# Fitting a nanobody to the strand of a dodecin

An isoleucine sits in the middle of a strand on the target, a bacterial dodecin domain-containing protein. It offers a binder both a hydrophobic side chain to cover and a backbone to pair with.

Target sequence: MSIVRSIEVIAQSPNGFDNACQEAIREASKTLRGIQSFWIKNAECVVENDRITMYRVNGKISFLVEESK

Starting nanobody: QVQLQESGGGLVQAGGSLRLSCAASGRTFSRLSMGWFRQAPGKEREFVAAVNSNGGLTYYADSVKGRFTISRDNAKNTVFLQMNSLKPEDTAVYYCAGAPFSFIVVNSDEYAYWGKGTQVTVSS

The predicted pose of the binder on its target:
Amino acid sequence: MSIVRSIEVIAQSPNGFDNACQEAIREASKTLRGIQSFWIKNAECVVENDRITMYRVNGKISFLVEESK
Amino acid sequence: QVQLQESGGGLVQAGGSLRLSCAASGRTFSRLSMGWFRQAPGKEREFVAAVNSNGGLTYYADSVKGRFTISRDNAKNTVFLQMNSLKPEDTAVYYCAGAPFSFIVVNSDEYAYWGKGTQVTVSS
């Protein structure tokens, strides 16, 4: 039986929020299997000298967990 | 197994600074994301700061942003928390914690390894 779990994570990219989400998924996929969605809880731009330097996301990754054998 | 041991806590006047250290045993330290949590008497343990496994990303609770800096030295298996501009509200037991992920997680339930804690007391 598969159970959906979620885990709250932080990720960022200098290349936009879509890339920040992709970075979260890329890093999470190294450890997690069955990733289903990324729900954005908060999004933030880091600003330095009146320029956006980083796009940061705080979100939840949903993934499937199988019961152990 | 990873064992974590905090040090550097103590009594400090408001406005002062402390630097906490967390020594880790084991060769897997560089694979863990690391965090600091704190717990004041009668309150739930709360997230303070975290750093991902390679040190490239840090994240802070709003209450400490701009005053605290987390860092790590993977060669020495150590995590640090530099605490500046301390307030009486920062008084708590501070815990070092490690999660078995390369990325930052914010909820304490995701952290598998915990230190015993070090007391920080900020007097007015």

Residues are numbered sequentially along each chain, not by an antibody scheme. At the start, the binder's CDR3 loop ran along the strand, with Ile104 and Val106 making backbone hydrogen bonds to target Ile10 and Glu8, respectively. From CDR2, Leu57 and Tyr59 also rested against Ile10.

The structures here were computed, and each change's effect was inferred from a model's assessment of the interface, not measured. Every mutant was built on and compared with the best design up to that point, called the template. All replacements were in the binder.

## CDR3 around target Glu8

Asn107→Glu, in CDR3, left predicted binding unchanged and was not kept. The asparagine had only grazed target Glu8, whereas glutamate lay against it and hydrogen-bonded to its backbone. Bringing two negative charges together may have cancelled that gain.

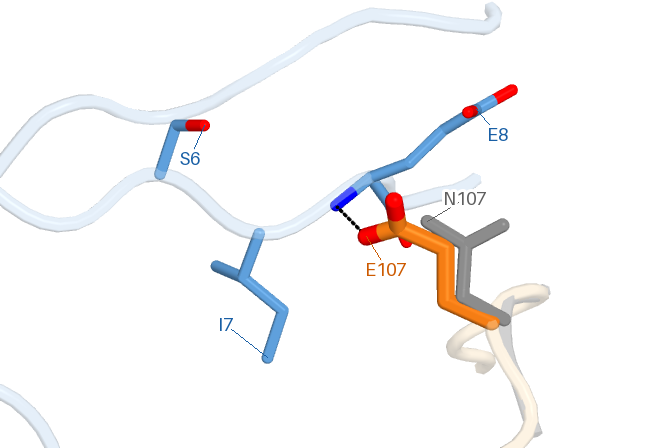
Asn107→Glu beside target Ser6, Ile7 and Glu8, with the old side chain gray, the new one orange and target residues blue. Each close-up shows one of several predicted models, with close polar atoms joined by dashes; the text counts only contacts that most of the models share.

The CDR3 pair Phe101→Tyr and Val106→Asn was predicted to be damaging. Tyrosine kept the phenylalanine's contacts with target Ile7 and Thr31. Asparagine, however, lost the valine's backbone bond to target Glu8 and its packing against Glu8 and Ile10, making it the likelier cause, though neither change was tested alone.

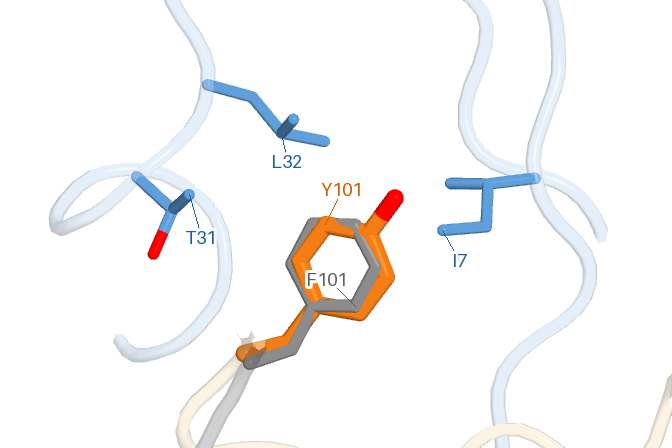
Phe101→Tyr with target Ile7, Thr31 and Leu32.

With Ser53→Thr in CDR2 and Asn107→Glu together, predicted binding was improved, and this mutant became the template. Position 53 had no stable target contact before or after, while Glu107 lay against target Ile7 and Glu8 and bonded to the latter's backbone.

The whole nanobody also shifted. Its Gly56 and Leu57 reached target Arg56, and its Ser102 gained a backbone hydrogen bond to target Glu27. In exchange, Phe101 left target Ile7 and Thr31, and Val106 left target Ile10. Since Glu107 alone had been neutral, the threonine may have helped indirectly, perhaps by shaping CDR2.

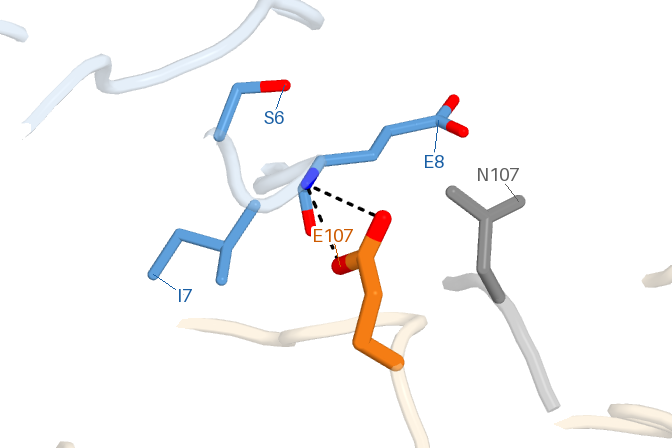
Asn107→Glu with target Ser6, Ile7 and Glu8.

Combining Ile104→Leu with Val106→Glu had a strongly negative predicted effect. Both original residues paired with the target strand, and the mutant could not be placed with confidence, so its contacts are unknown. Losing two β-branched, strand-favoring side chains while adding an acid near target Glu8 is one possible explanation.

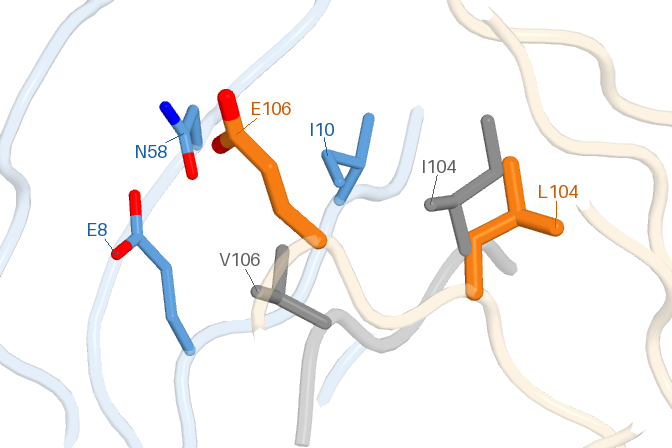
Ile104→Leu and Val106→Glu with target Glu8, Ile10 and Asn58.

## Side chains flanking the strand

Leu57→Ser reduced predicted binding. Leucine had spanned target Ile10, Ala11, Gln12 and Arg56, but the small, polar serine only brushed Gln12. The hydrogen bond from binder Gly56 to target Arg56 also disappeared, and new contacts elsewhere apparently could not compensate.

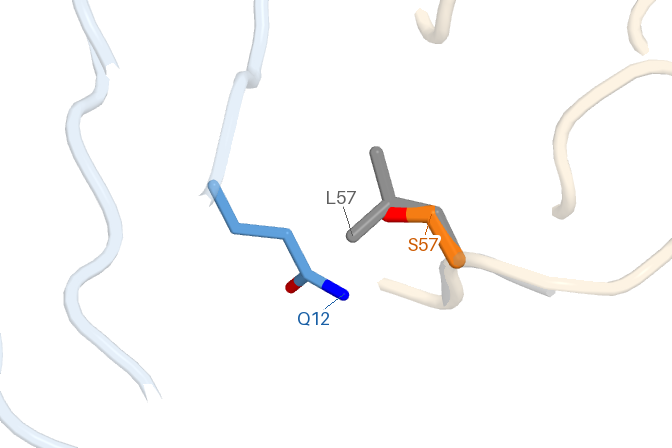
Leu57→Ser near target Gln12, with the old binder laid onto the new pose.

Predicted binding was greatly reduced by Leu57→Phe with Glu107→Gly. The ring retained target Ile10, Ala11 and Gln12 but lost Arg56, as did binder Gly56. The new glycine gave up the hold on target Ile7 and Glu8. Both loops lost contacts, so the blame cannot be divided.

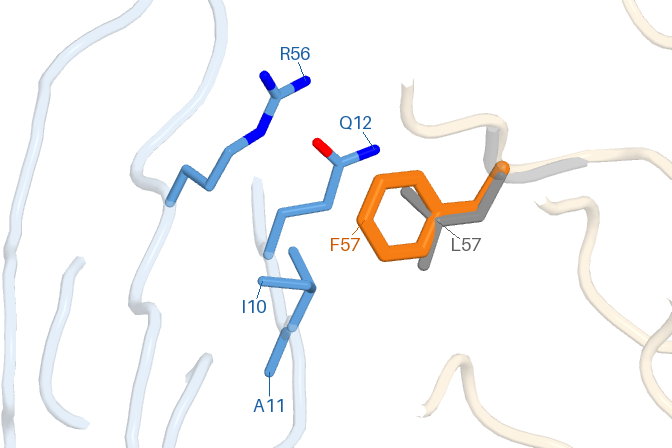
Leu57→Phe with target Ile10, Ala11, Gln12 and Arg56, the old binder overlaid on the new pose.

Phe103→Tyr with Glu107→Leu, both in CDR3, was predicted to be very damaging. Phe103 had bridged the target's strand and helix at Val9, Ala11 and Ala24. Tyrosine kept Val9 but otherwise met target Ile7, Glu27 and Ala28. Leu107 found no lasting partner, and Val106 lost its backbone bond to target Glu8, suggesting that the pair loosened the strand pairing.

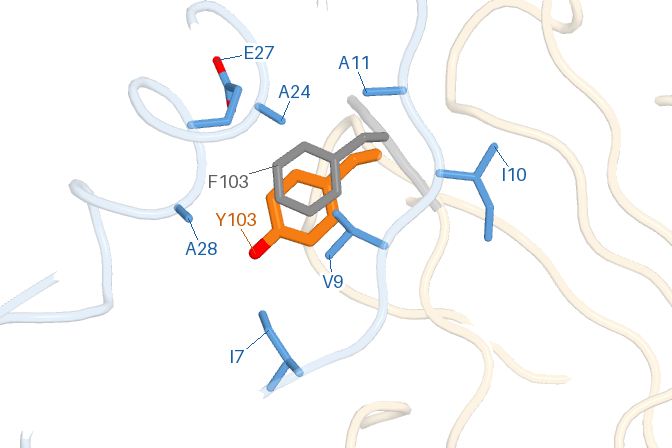
Phe103→Tyr among target Ile7, Val9, Ala11, Ala24, Glu27 and Ala28.

For Tyr59→Met in CDR2, the predicted effect was negative. Methionine still touched target Ile10 but had no hydroxyl to replace the tyrosine's hydrogen bond to target Glu8. Binder Ile104 also stopped packing against Ile10. A rigid ring with a polar tip may suit this mixed surface better.

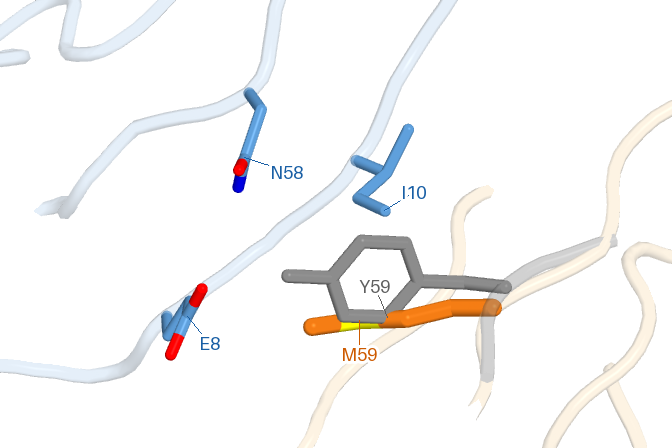
Tyr59→Met with target Glu8, Ile10 and Asn58.

## The patch around target Ile7

The reversion Glu107→Asn was predicted to be tolerated, and the template kept its glutamate. Asparagine preserved the contact with target Ile7 and the bond to the Glu8 backbone, shedding both the packing against Glu8 and the like-charge pairing. This mutant differed from the start only by Thr53, which points to the threonine as the main source of the earlier gain.

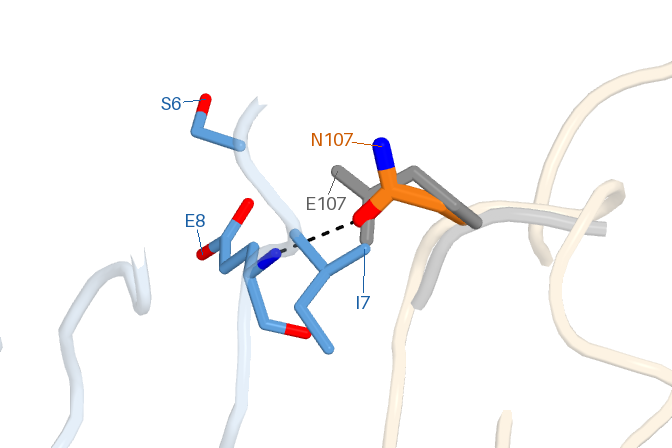
Glu107→Asn beside target Ser6, Ile7 and Glu8.

Glu110→Ile, further along CDR3, was predicted to be advantageous and entered the template. Glu110 had formed a salt bridge with target Arg5 in the starting design, but by this point it only rested on target Ile7. Isoleucine kept that contact and probably made a better hydrophobic partner, even though binder Val105 lost touch with Ile7.

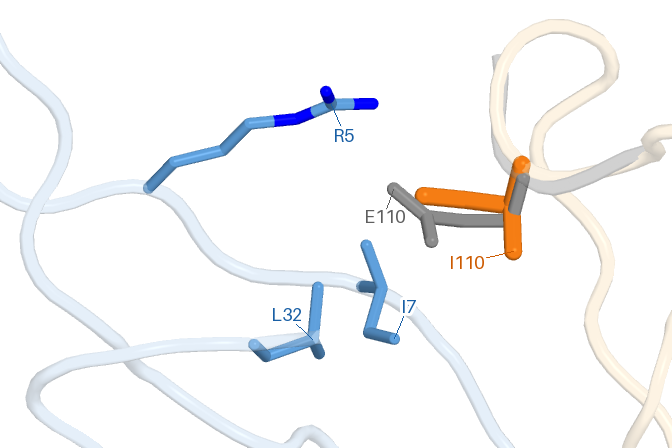
Glu110→Ile with target Arg5, Ile7 and Leu32.

## Around target Ile10

Ile104→Phe sharply reduced predicted binding. The backbone bond and packing with target Ile10 both survived, but CDR2 lost its hydrogen bonds from Gly56 to target Arg56 and from Tyr59 to target Glu8. The larger ring may have nudged the neighboring loop out of position.

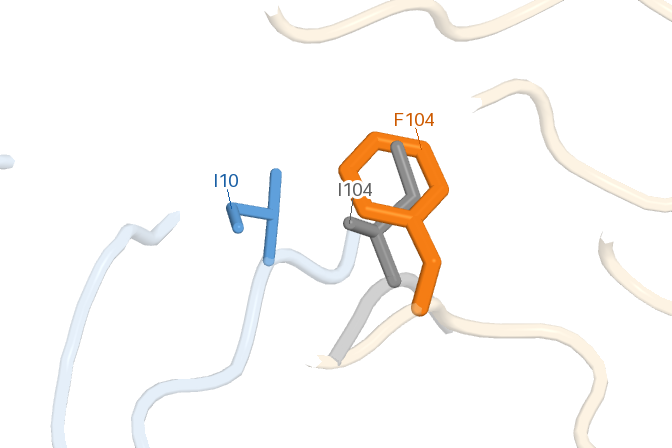
Ile104→Phe against target Ile10.

Leu57→Tyr had a negative predicted effect. Tyrosine reached target Ile10 and Arg56 but not Ala11 or Gln12, and binder Gly56 again lost its hydrogen bond. A flat ring seemed to fit this surface less well than branched leucine.

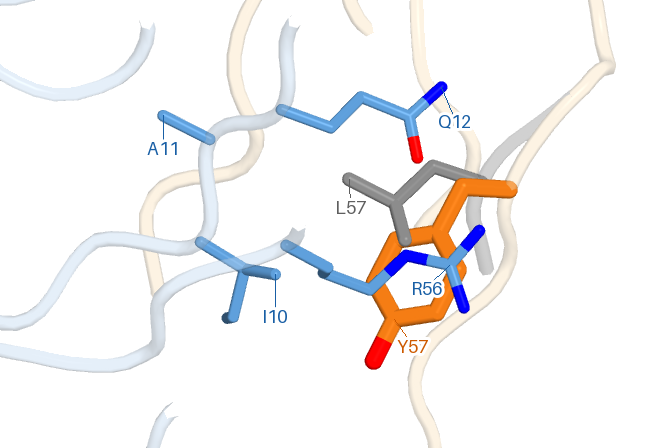
Leu57→Tyr with target Ile10, Ala11, Gln12 and Arg56.

After Val106→Phe, predicted binding was essentially unchanged, so valine stayed. Phenylalanine preserved the backbone bond and packing with target Glu8 and also reached Ile10. That may have offset losses nearby, including the Tyr59 hydrogen bond and the packing of binder Ile104.

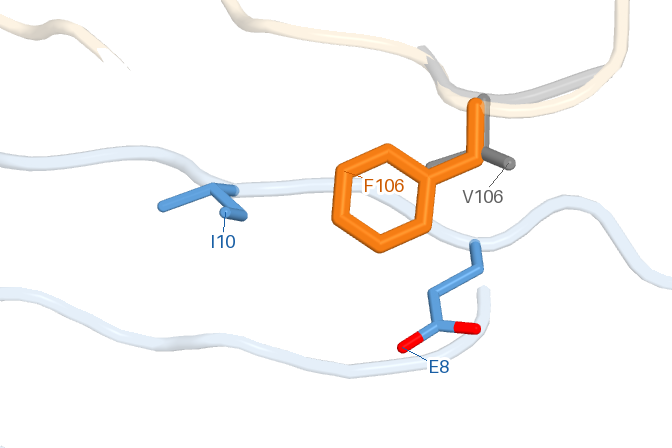
Val106→Phe beside target Glu8 and Ile10.

## Along CDR3, between the target's helix and Arg5

Together, Ser102→Gly and Glu107→Gly were predicted to be damaging. Position 102 kept its backbone bond to Glu27 on the target helix but lost its side-chain bond. Position 107 went from holding target Ile7 and Glu8 to scarcely meeting Glu8. Either loss could matter, as could the flexibility that glycines add.

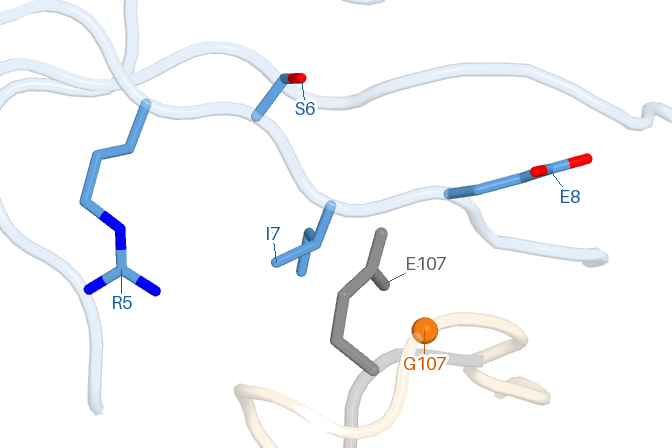
Glu107→Gly with target Arg5, Ser6, Ile7 and Glu8.

The predicted effect of Ile104→Val with Asp109→Asn was strongly negative. Valine kept both kinds of contact with target Ile10, whereas neutral asparagine lost the aspartate's salt bridge to target Arg5. The missing charge is the more visible explanation, although the shorter side chain at 104 may have contributed.

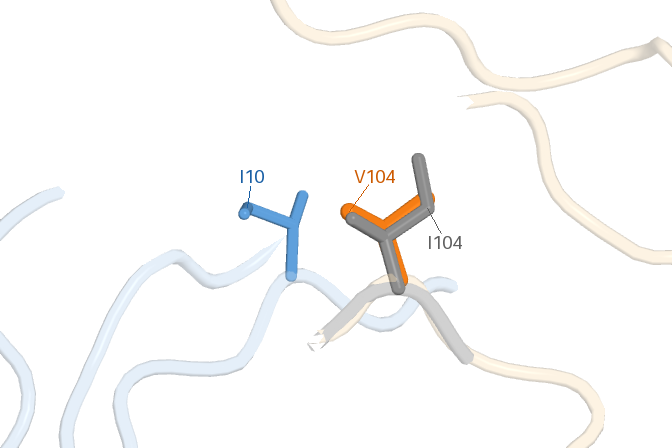
Ile104→Val against target Ile10.

Leu57→Met with Phe103→Tyr reduced predicted binding. Methionine met the same target residues as leucine. Tyrosine kept the phenylalanine's partners and added target Glu27 and Ala28, while binder Phe101 lost Ala28. These contacts do not clearly explain the decline.

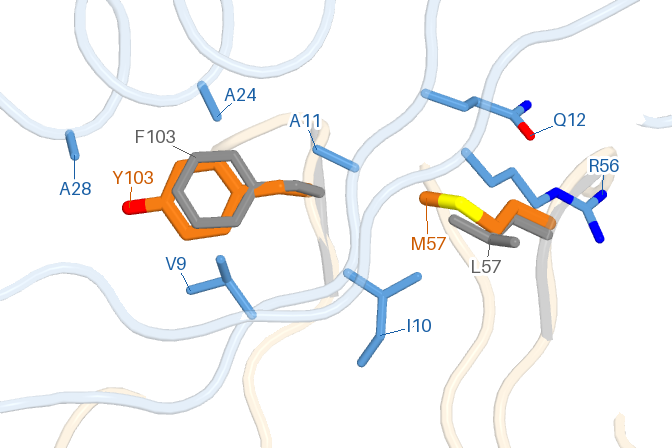
Phe103→Tyr and Leu57→Met with target Val9, Ile10, Ala11, Gln12, Ala24, Ala28 and Arg56.

## The whole interface

The best design carried Ser53→Thr, Asn107→Glu and Glu110→Ile. Its predicted binding was greatly improved over the start, and its interface was modelled with confidence.

Final nanobody: QVQLQESGGGLVQAGGSLRLSCAASGRTFSRLSMGWFRQAPGKEREFVAAVNTNGGLTYYADSVKGRFTISRDNAKNTVFLQMNSLKPEDTAVYYCAGAPFSFIVVESDIYAYWGKGTQVTVSS

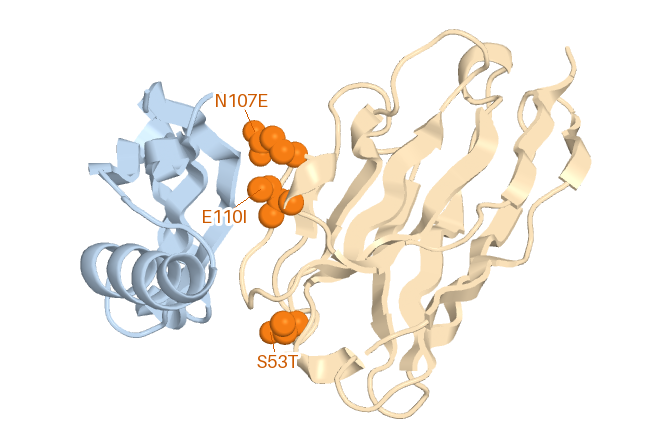
The final complex, with the target pale blue, the binder pale orange and side chains that differ from the start as orange spheres.

The predictions favor a CDR3 that pairs its backbone with target Ile10 and Glu8 through positions 104 and 106. Isoleucine was preferred at 104, while 106 accepted valine or phenylalanine. Around that core, they favor hydrophobic side chains on the binder: Leu57 across target Ile10 to Gln12 and Arg56, Phe103 between strand and helix, and Ile110 on target Ile7. Thr53 appeared to help without touching the target.

The favored polar contacts join binder Tyr59 to target Glu8, Ser102 to target Glu27, Asp109 to target Arg5, and the Gly56 backbone to target Arg56. Either glutamate or asparagine served at 107.

The predictions argue against phenylalanine at 104, serine or tyrosine at 57, and methionine at 59. Polar residues at 106, glycine at 102 or 107, tyrosine at 103 and a neutral 109 also look risky, though each was tried only alongside another replacement.